Interviewer: This site on ParE1, a toxin from Caulobacter, mixes oily patches with acidic and basic side chains. How does a nanobody cover the former without stranding the latter?

The target: MKPYRLSRRAKADLDDIWTYSEQRWGVEQAADYARELQATIEMIAEHPGMGQPDENLRAGYRRCASGSHVVFYRVGVRVEIIRVLHQSMNARAHLG

The starting nanobody: DVQLVESGGGLVQPGGSLRLSCAASESIYNDIIMAWYRQGPGEQRELVAVIMSTGGKGYADSVKGRFTISRDNAKNMVYLLMSNLRPEDTAVYYCNRYDRDPWGQGTQVTVSS

A model of the two together, with the target as the first chain:
């Protein structure tokens, strides 16, 4: 597996998703969802070009959907996962 | 492949405590979810506890309030503190990257009445 980095904010996003999902649907469904997010992030690390360019948001950013969320990342020396936001969220408002 | 080595099992009396350890051969820093499972005689492997990379935790109802999962990403370790053990907790315990190959050999916990 190619190395990648989760930003501090991306880690917080994942923890928020866990808290919401676990409370709402229980441990097993929340864990299944978290694993799907993990699999998407790993696939991005192996194939950084798979997501869509998101230059309107920020130069060099890309996005890739996973379930009801969107993984925002950039490609540098290694893939950096910037945010994991719900598909209904305004990405510009949350990418500071 | 990440190799996972479970340890800390043993024979314990009902009401006793054990701490299980899981050593990973590679960094688990980026593993969003880590888990403990157990498999009793003649049973399917069942989820016991999960822990997120940022500390969010979840437990199966059968162990809630008695078991505590933790992780130390710097040491590539995952732990399961088991308290107030019961005979029905007897099983081989496995740590895992949440239902992903490969699996370790597990560590046997036997709670004798």
């Amino acid at each position: 597996m190619k190395p990648y980095r989760l930003s501090r904010r991306a880690k917080a996003d994942l923890d928020d998703i866990w808290t919401y999902s676990e409370q709402r649907w229980g441990v097993e469904q929340a864990a299944d969802y978290a694993r799907e997010l993990q699999a998407t992030i790993e696939m991005i690390a192996e194939h950084p070009g798979m997501g869509q360019p998101d230059e309107n948001l920020r130069a060099g950013y890309r996005r890739c959907a996973s379930g009801s969320h969107v993984v925002f990342y950039r490609v540098g020396v290694r893939v950096e996962i910037i945010r994991v936001l719900h598909q209904s969220m305004n990405a510009r408002a949350h990418l500071g | 492949d990440v190799q996972l080595v479970e340890s800390g099992g043993g024979l314990v009396q009902p009401g006793g405590s054990l701490r299980l350890s899981c050593a990973a051969s590679e960094s688990i820093y980026n593993d969003i979810i880590m888990a403990w499972y157990r498999q009793g005689p003649g049973e399917q492997r069942e989820l016991v506890a999960v822990i997120m990379s940022t500390g969010g935790k979840g437990y199966a109802d059968s162990v809630k309030g008695r078991f505590t999962i933790s992780r130390d990403n710097a040491k590539n370790m995952v732990y399961l503190l088991m308290s107030n053990l019961r005979p029905e907790d007897t099983a081989v315990y496995y740590c895992n990257r949440y239902d992903r190959d490969p699996w370790g050999q597990g560590t046997q916990v036997t709670v004798s009445s």

Designer: Substitutions can probe that, with residues numbered sequentially along each chain, not by an antibody scheme. No experiments stand behind these structures or binding outcomes; all are predictions.

Interviewer: Assume G56S and D99E are introduced. In CDR2, G56's backbone hydrogen-bonds to target D15; in CDR3, D99 grazes target R35. Is binding predicted to drop?

Designer: No, it's predicted to rise, making this the working design. S56 hydrogen-bonds to target D15, while E99 still only grazes target R35. A hydroxyl suits a carboxylate, though neither substitution is isolated.

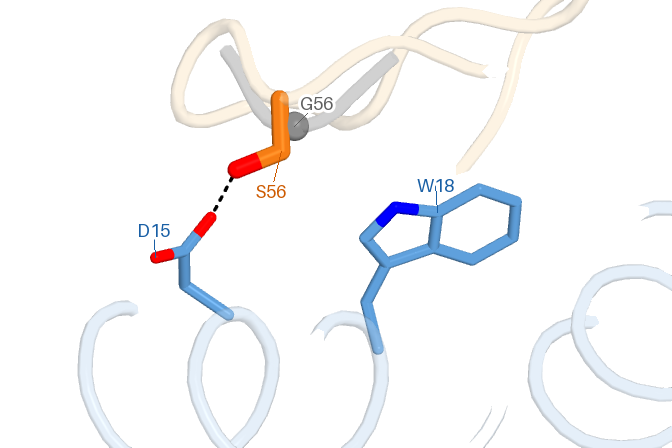
G56S beside target D15 and W18, with the old side chain gray, the new orange and target residues blue. Here and below, any dashes link polar atoms that lie close in one sampled model; some don't hold up in repeat predictions, and the text doesn't count them.

Interviewer: T54 touches target K11 and hydrogen-bonds to target D15. Does T54G improve the fit?

Designer: Yes, predicted binding improves, and it's carried forward. The backbones of binder G54, G55 and S56 now all hydrogen-bond to target D15. Glycine probably lets the loop curl around that carboxylate.

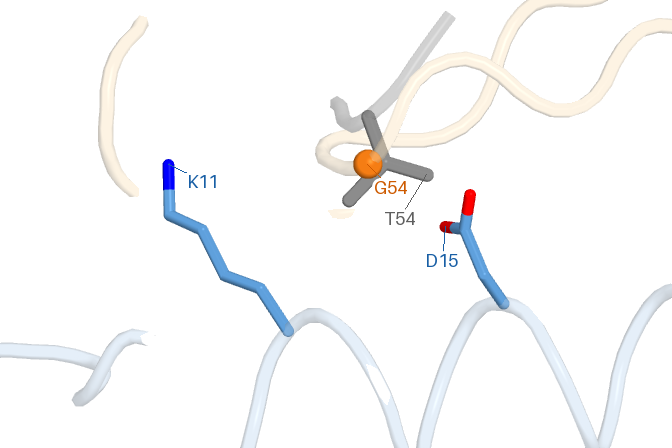
T54G beside target K11 and D15.

Interviewer: G58, in CDR2, brushes target W18 and V27. Is binding worse or better with G58I?

Designer: Far worse, as modelled. I58 rests against target W18 and E22, but binder M52 loses target A34. The added bulk may displace the loop.

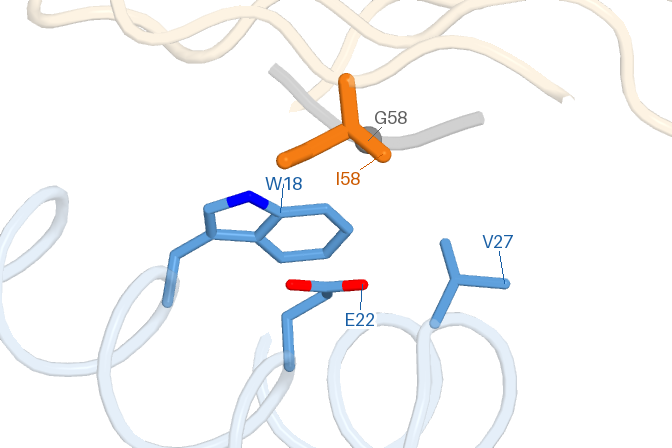
G58I beside target W18, E22 and V27.

Interviewer: I33, in CDR1, touches target A31. Y98, in CDR3, lies against target A31, D32 and R35, hydrogen-bonding to the aspartate. Should I order I33V with Y98I?

Designer: Predicted binding drops, so no. V33 has no stable contact, and I98 loses target D32. Either loss could matter.

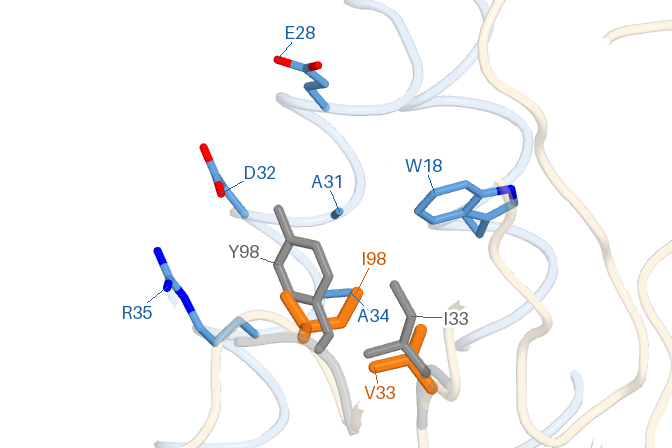
Y98I and I33V beside target A31, D32 and R35.

Interviewer: Suppose M52F and Y98L go in. M52, in CDR2, nestles against target L14, W18 and A34, and Y98 bonds to target D32. Is binding expected to fall?

Designer: Yes, it's expected to fall. F52 keeps those partners, but L98 trades target D32 for a backbone bond to target R35. The missing tyrosine may contribute.

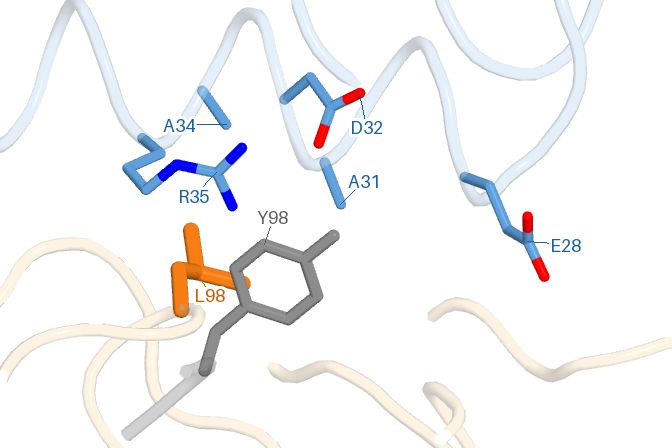
Y98L beside target A31, D32, A34 and R35.

Interviewer: G58 skims target W18 and V27, while R100, in CDR3, forms a salt bridge with target E42. Do G58N and R100S improve complementarity?

Designer: No, predicted binding worsens sharply. N58 hydrogen-bonds to target E22, but the salt bridge disappears and binder S56 and K57 lose contacts with target W18. Crowding and lost charge pairing are both plausible.

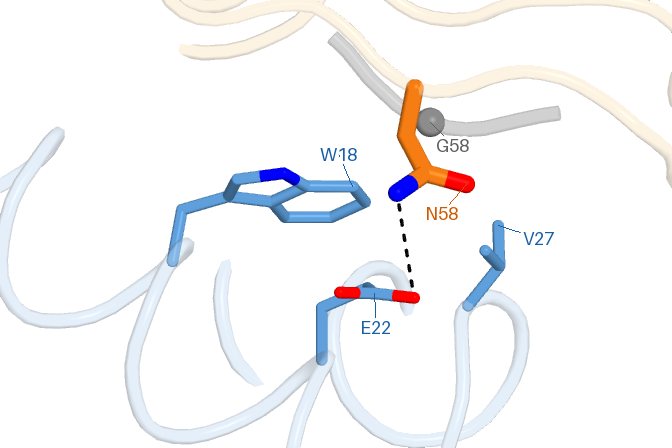
G58N beside target W18, E22 and V27.

Interviewer: I33 sits against target A31. Worse or better with I33E?

Designer: Worse, by prediction. E33 hardly reaches target A31 or R35, and binder N30 and I32 lose backbone bonds to target Q38. A carboxylate probably suits this small nonpolar patch poorly.

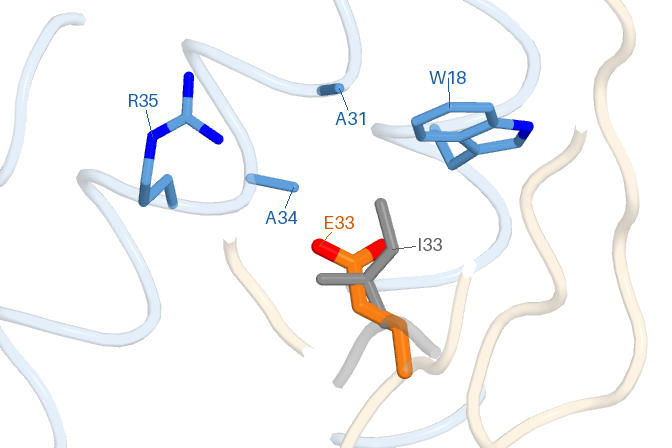
I33E beside target A31, A34 and R35.

Interviewer: G54 and S56 both bond to target D15, and S56 also touches target W18. Is a G54K and S56N mutant worth ordering?

Designer: Predicted binding is about the same, so the working design stays. Both still bond to target D15. N56 adds a bond to target T19, while K54 approaches the like-charged target R8; these effects may cancel.

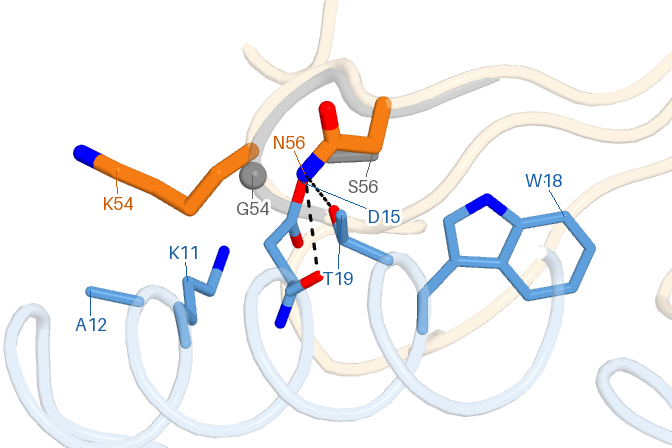
S56N and G54K beside target K11, D15, W18 and T19.

Interviewer: Take V50W with M52F. V50, in CDR2, touches target W18, as does M52, which also meets target L14 and A34. Is binding predicted to drop?

Designer: Yes, predicted to drop steeply. W50 touches target V27 instead, F52 keeps only target W18, and binder G54 loses target D15. The rings likely overfill the space.

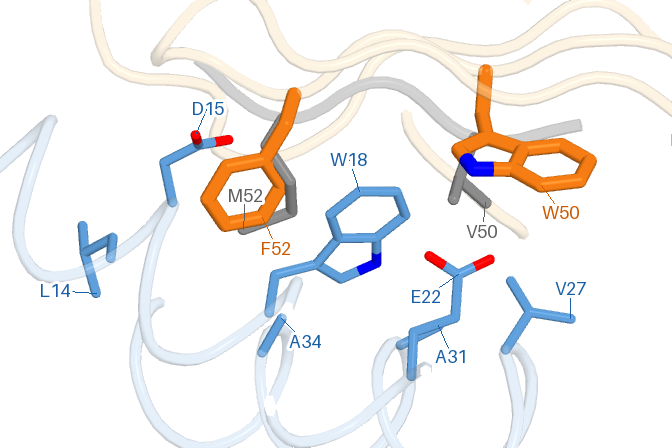
M52F and V50W beside target L14, W18, V27 and A34.

Interviewer: G54 holds target D15 through its backbone. Does G54S make a better match?

Designer: No, modelled binding worsens. S54 bonds to target D15, but binder G55's backbone lets go. As with threonine, a hydroxyl here seems to compete with the backbone arrangement.

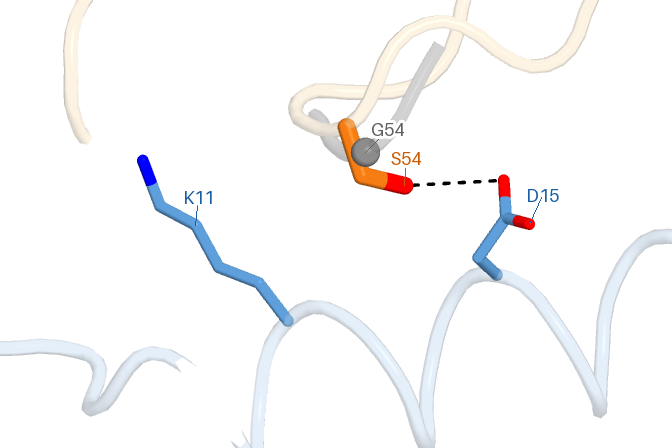
G54S beside target K11 and D15.

Interviewer: I33 and Y98 share target A31, with Y98 also reaching target D32 and R35. Are I33F and Y98T worse or better?

Designer: Worse, in the prediction. F33 spreads across target A31, A34 and R35, but T98 touches only target Q38. Wider coverage perhaps can't replace tyrosine's contacts.

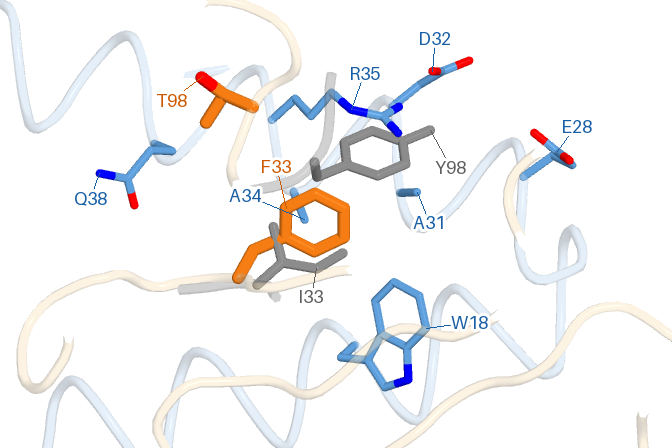
I33F and Y98T beside target A31, D32, R35 and Q38.

Interviewer: N30, in CDR1, lies against target Y4 and hydrogen-bonds to it and target Q38. G55's backbone bonds to target D15. Would you order N30G with G55I?

Designer: No, expected binding drops. Both keep their backbone bonds, but asparagine's side-chain contacts vanish and binder G54 loses target D15. Either substitution could be responsible.

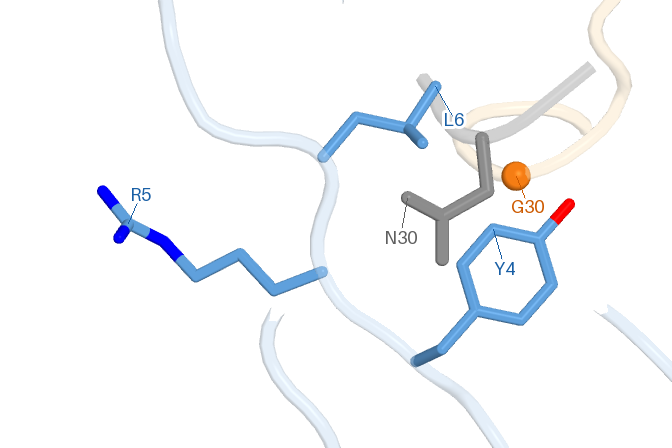
N30G beside target Y4, R5 and L6.

Interviewer: Assume I33L and Y98F, where I33 meets target A31 and Y98 bonds to target D32. Does predicted binding drop?

Designer: Yes, predicted binding drops a lot. Both keep their packing partners, but F98 lacks the hydroxyl that bonded to target D32, and CDR1 loses backbone bonds to target K11 and Q38. The contacts don't fully explain so large a fall.

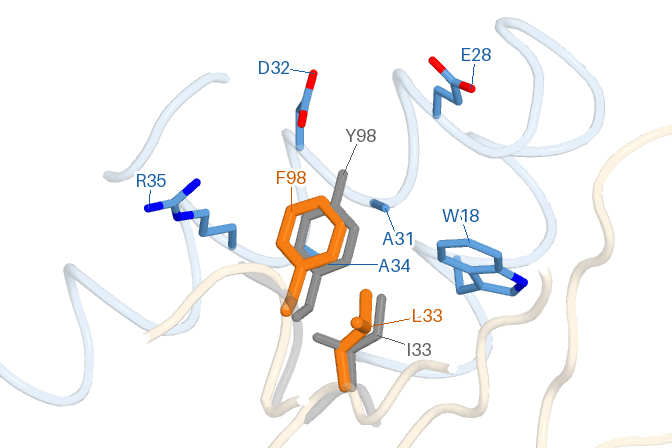
Y98F and I33L beside target A31, D32 and R35.

Interviewer: R100 pairs with target E42, though it sits near the positive target R35. Does R100W improve complementarity?

Designer: No, computed binding worsens. W100 lies across target R35, Q38, A39 and E42, while binder N30 loses some hydrogen bonds. The packing apparently doesn't repay the lost salt bridge.

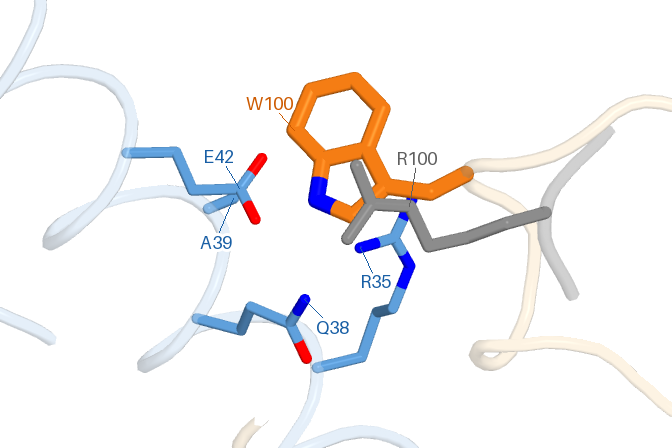
R100W beside target R35, Q38, A39 and E42.

Interviewer: N30 bonds to target Y4 and Q38, and G58 lightly touches target W18 and V27. Worse or better with N30Y and G58I?

Designer: Predicted to be much worse. The mutant has no reliable modelled placement, so its contacts can't be read. G58I alone was already very unfavorable.

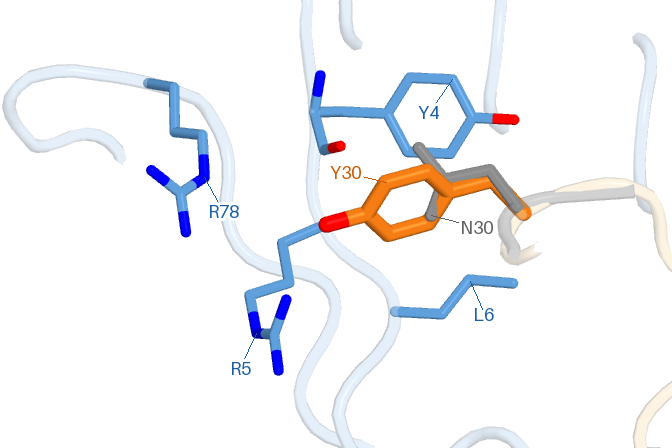
N30Y laid onto the earlier design's pose, beside target Y4, R5, L6 and R78.

Interviewer: M52 contacts target L14, W18 and A34. Should I order M52F alone?

Designer: Its predicted binding is worse. F52 loses target L14, and binder S53 and G54 lose target K11 and D15, respectively. Flexible methionine probably fits where a rigid ring disturbs the loop.

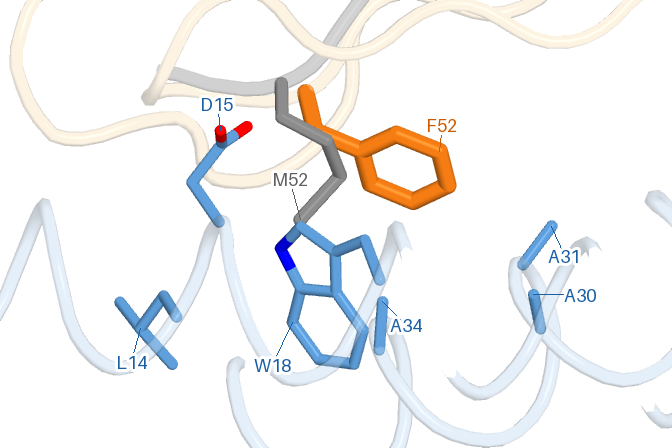
M52F beside target L14, D15, W18 and A34.

Interviewer: Suppose V50F and G58F are introduced. V50 rests on target W18, which G58 only brushes. Is binding expected to drop?

Designer: Yes, expected to drop. Both rings contact target W18 and V27, but binder M52 loses target A34 and binder S56 loses target W18. The new bulk seems to displace existing packing.

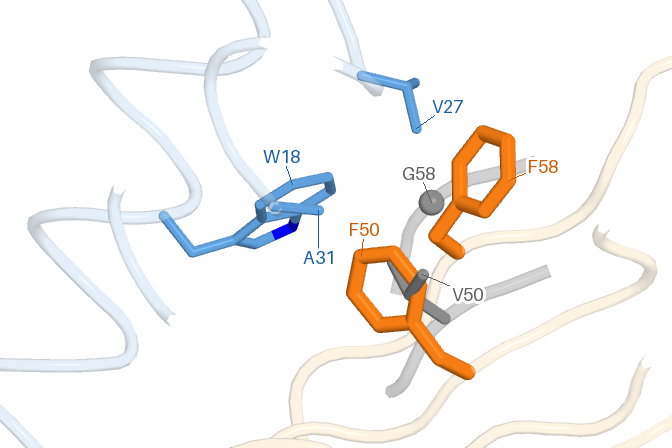
V50F and G58F beside target W18, V27 and A31.

Interviewer: Y29, in CDR1, touches target R5 and hydrogen-bonds to target L6 and K11. S53, in CDR2, touches target K11. Do Y29S and S53I improve the fit?

Designer: Yes, predicted binding improves, and both are kept. S29 makes no lasting contact, while I53 meets target K11 and L14. Isoleucine plausibly suits leucine and lysine's hydrocarbon stem, though neither substitution is isolated.

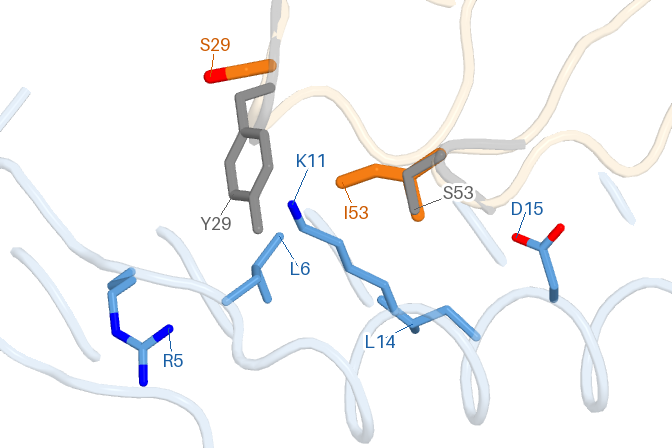
S53I and Y29S beside target R5, L6, K11 and L14.

Interviewer: Which design comes out best?

Designer: That one, combining Y29S, S53I, T54G, G56S and D99E. It has a confidently modelled interface and is predicted to bind far better than the start.

Its sequence: DVQLVESGGGLVQPGGSLRLSCAASESISNDIIMAWYRQGPGEQRELVAVIMIGGSKGYADSVKGRFTISRDNAKNMVYLLMSNLRPEDTAVYYCNRYERDPWGQGTQVTVSS

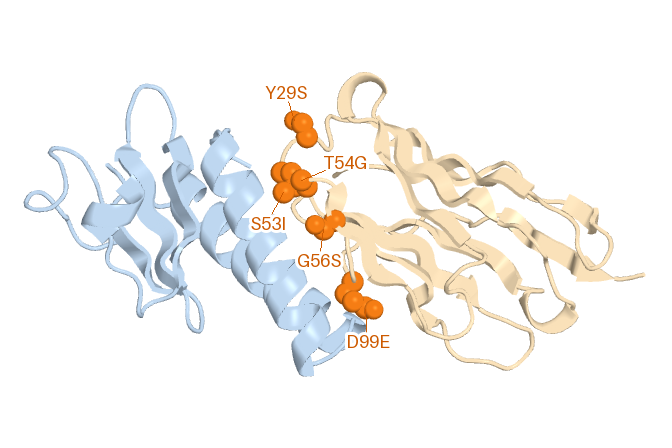
The final complex, with the target pale blue, the binder pale orange and side chains differing from the start as orange spheres.

Interviewer: What does this target want from a binder?

Designer: The predictions favor a loop offering backbone hydrogen bonds to target D15, here from binder G54, G55 and S56. They favor moderately sized nonpolar side chains at binder I32, I33, V50, M52 and I53, covering target L14, W18, A31 and A34. Polar partners matter too: binder N30 for target Y4 and Q38, binder Y98 for target D32, and binder R100 for target E42, although the N30 and Y98 evidence comes only from paired substitutions.

On the binder, they argue against replacing G58, aromatic rings at 50 or 52, serine or threonine at 54, glutamate at 33, and giving up R100's salt bridge for extra packing.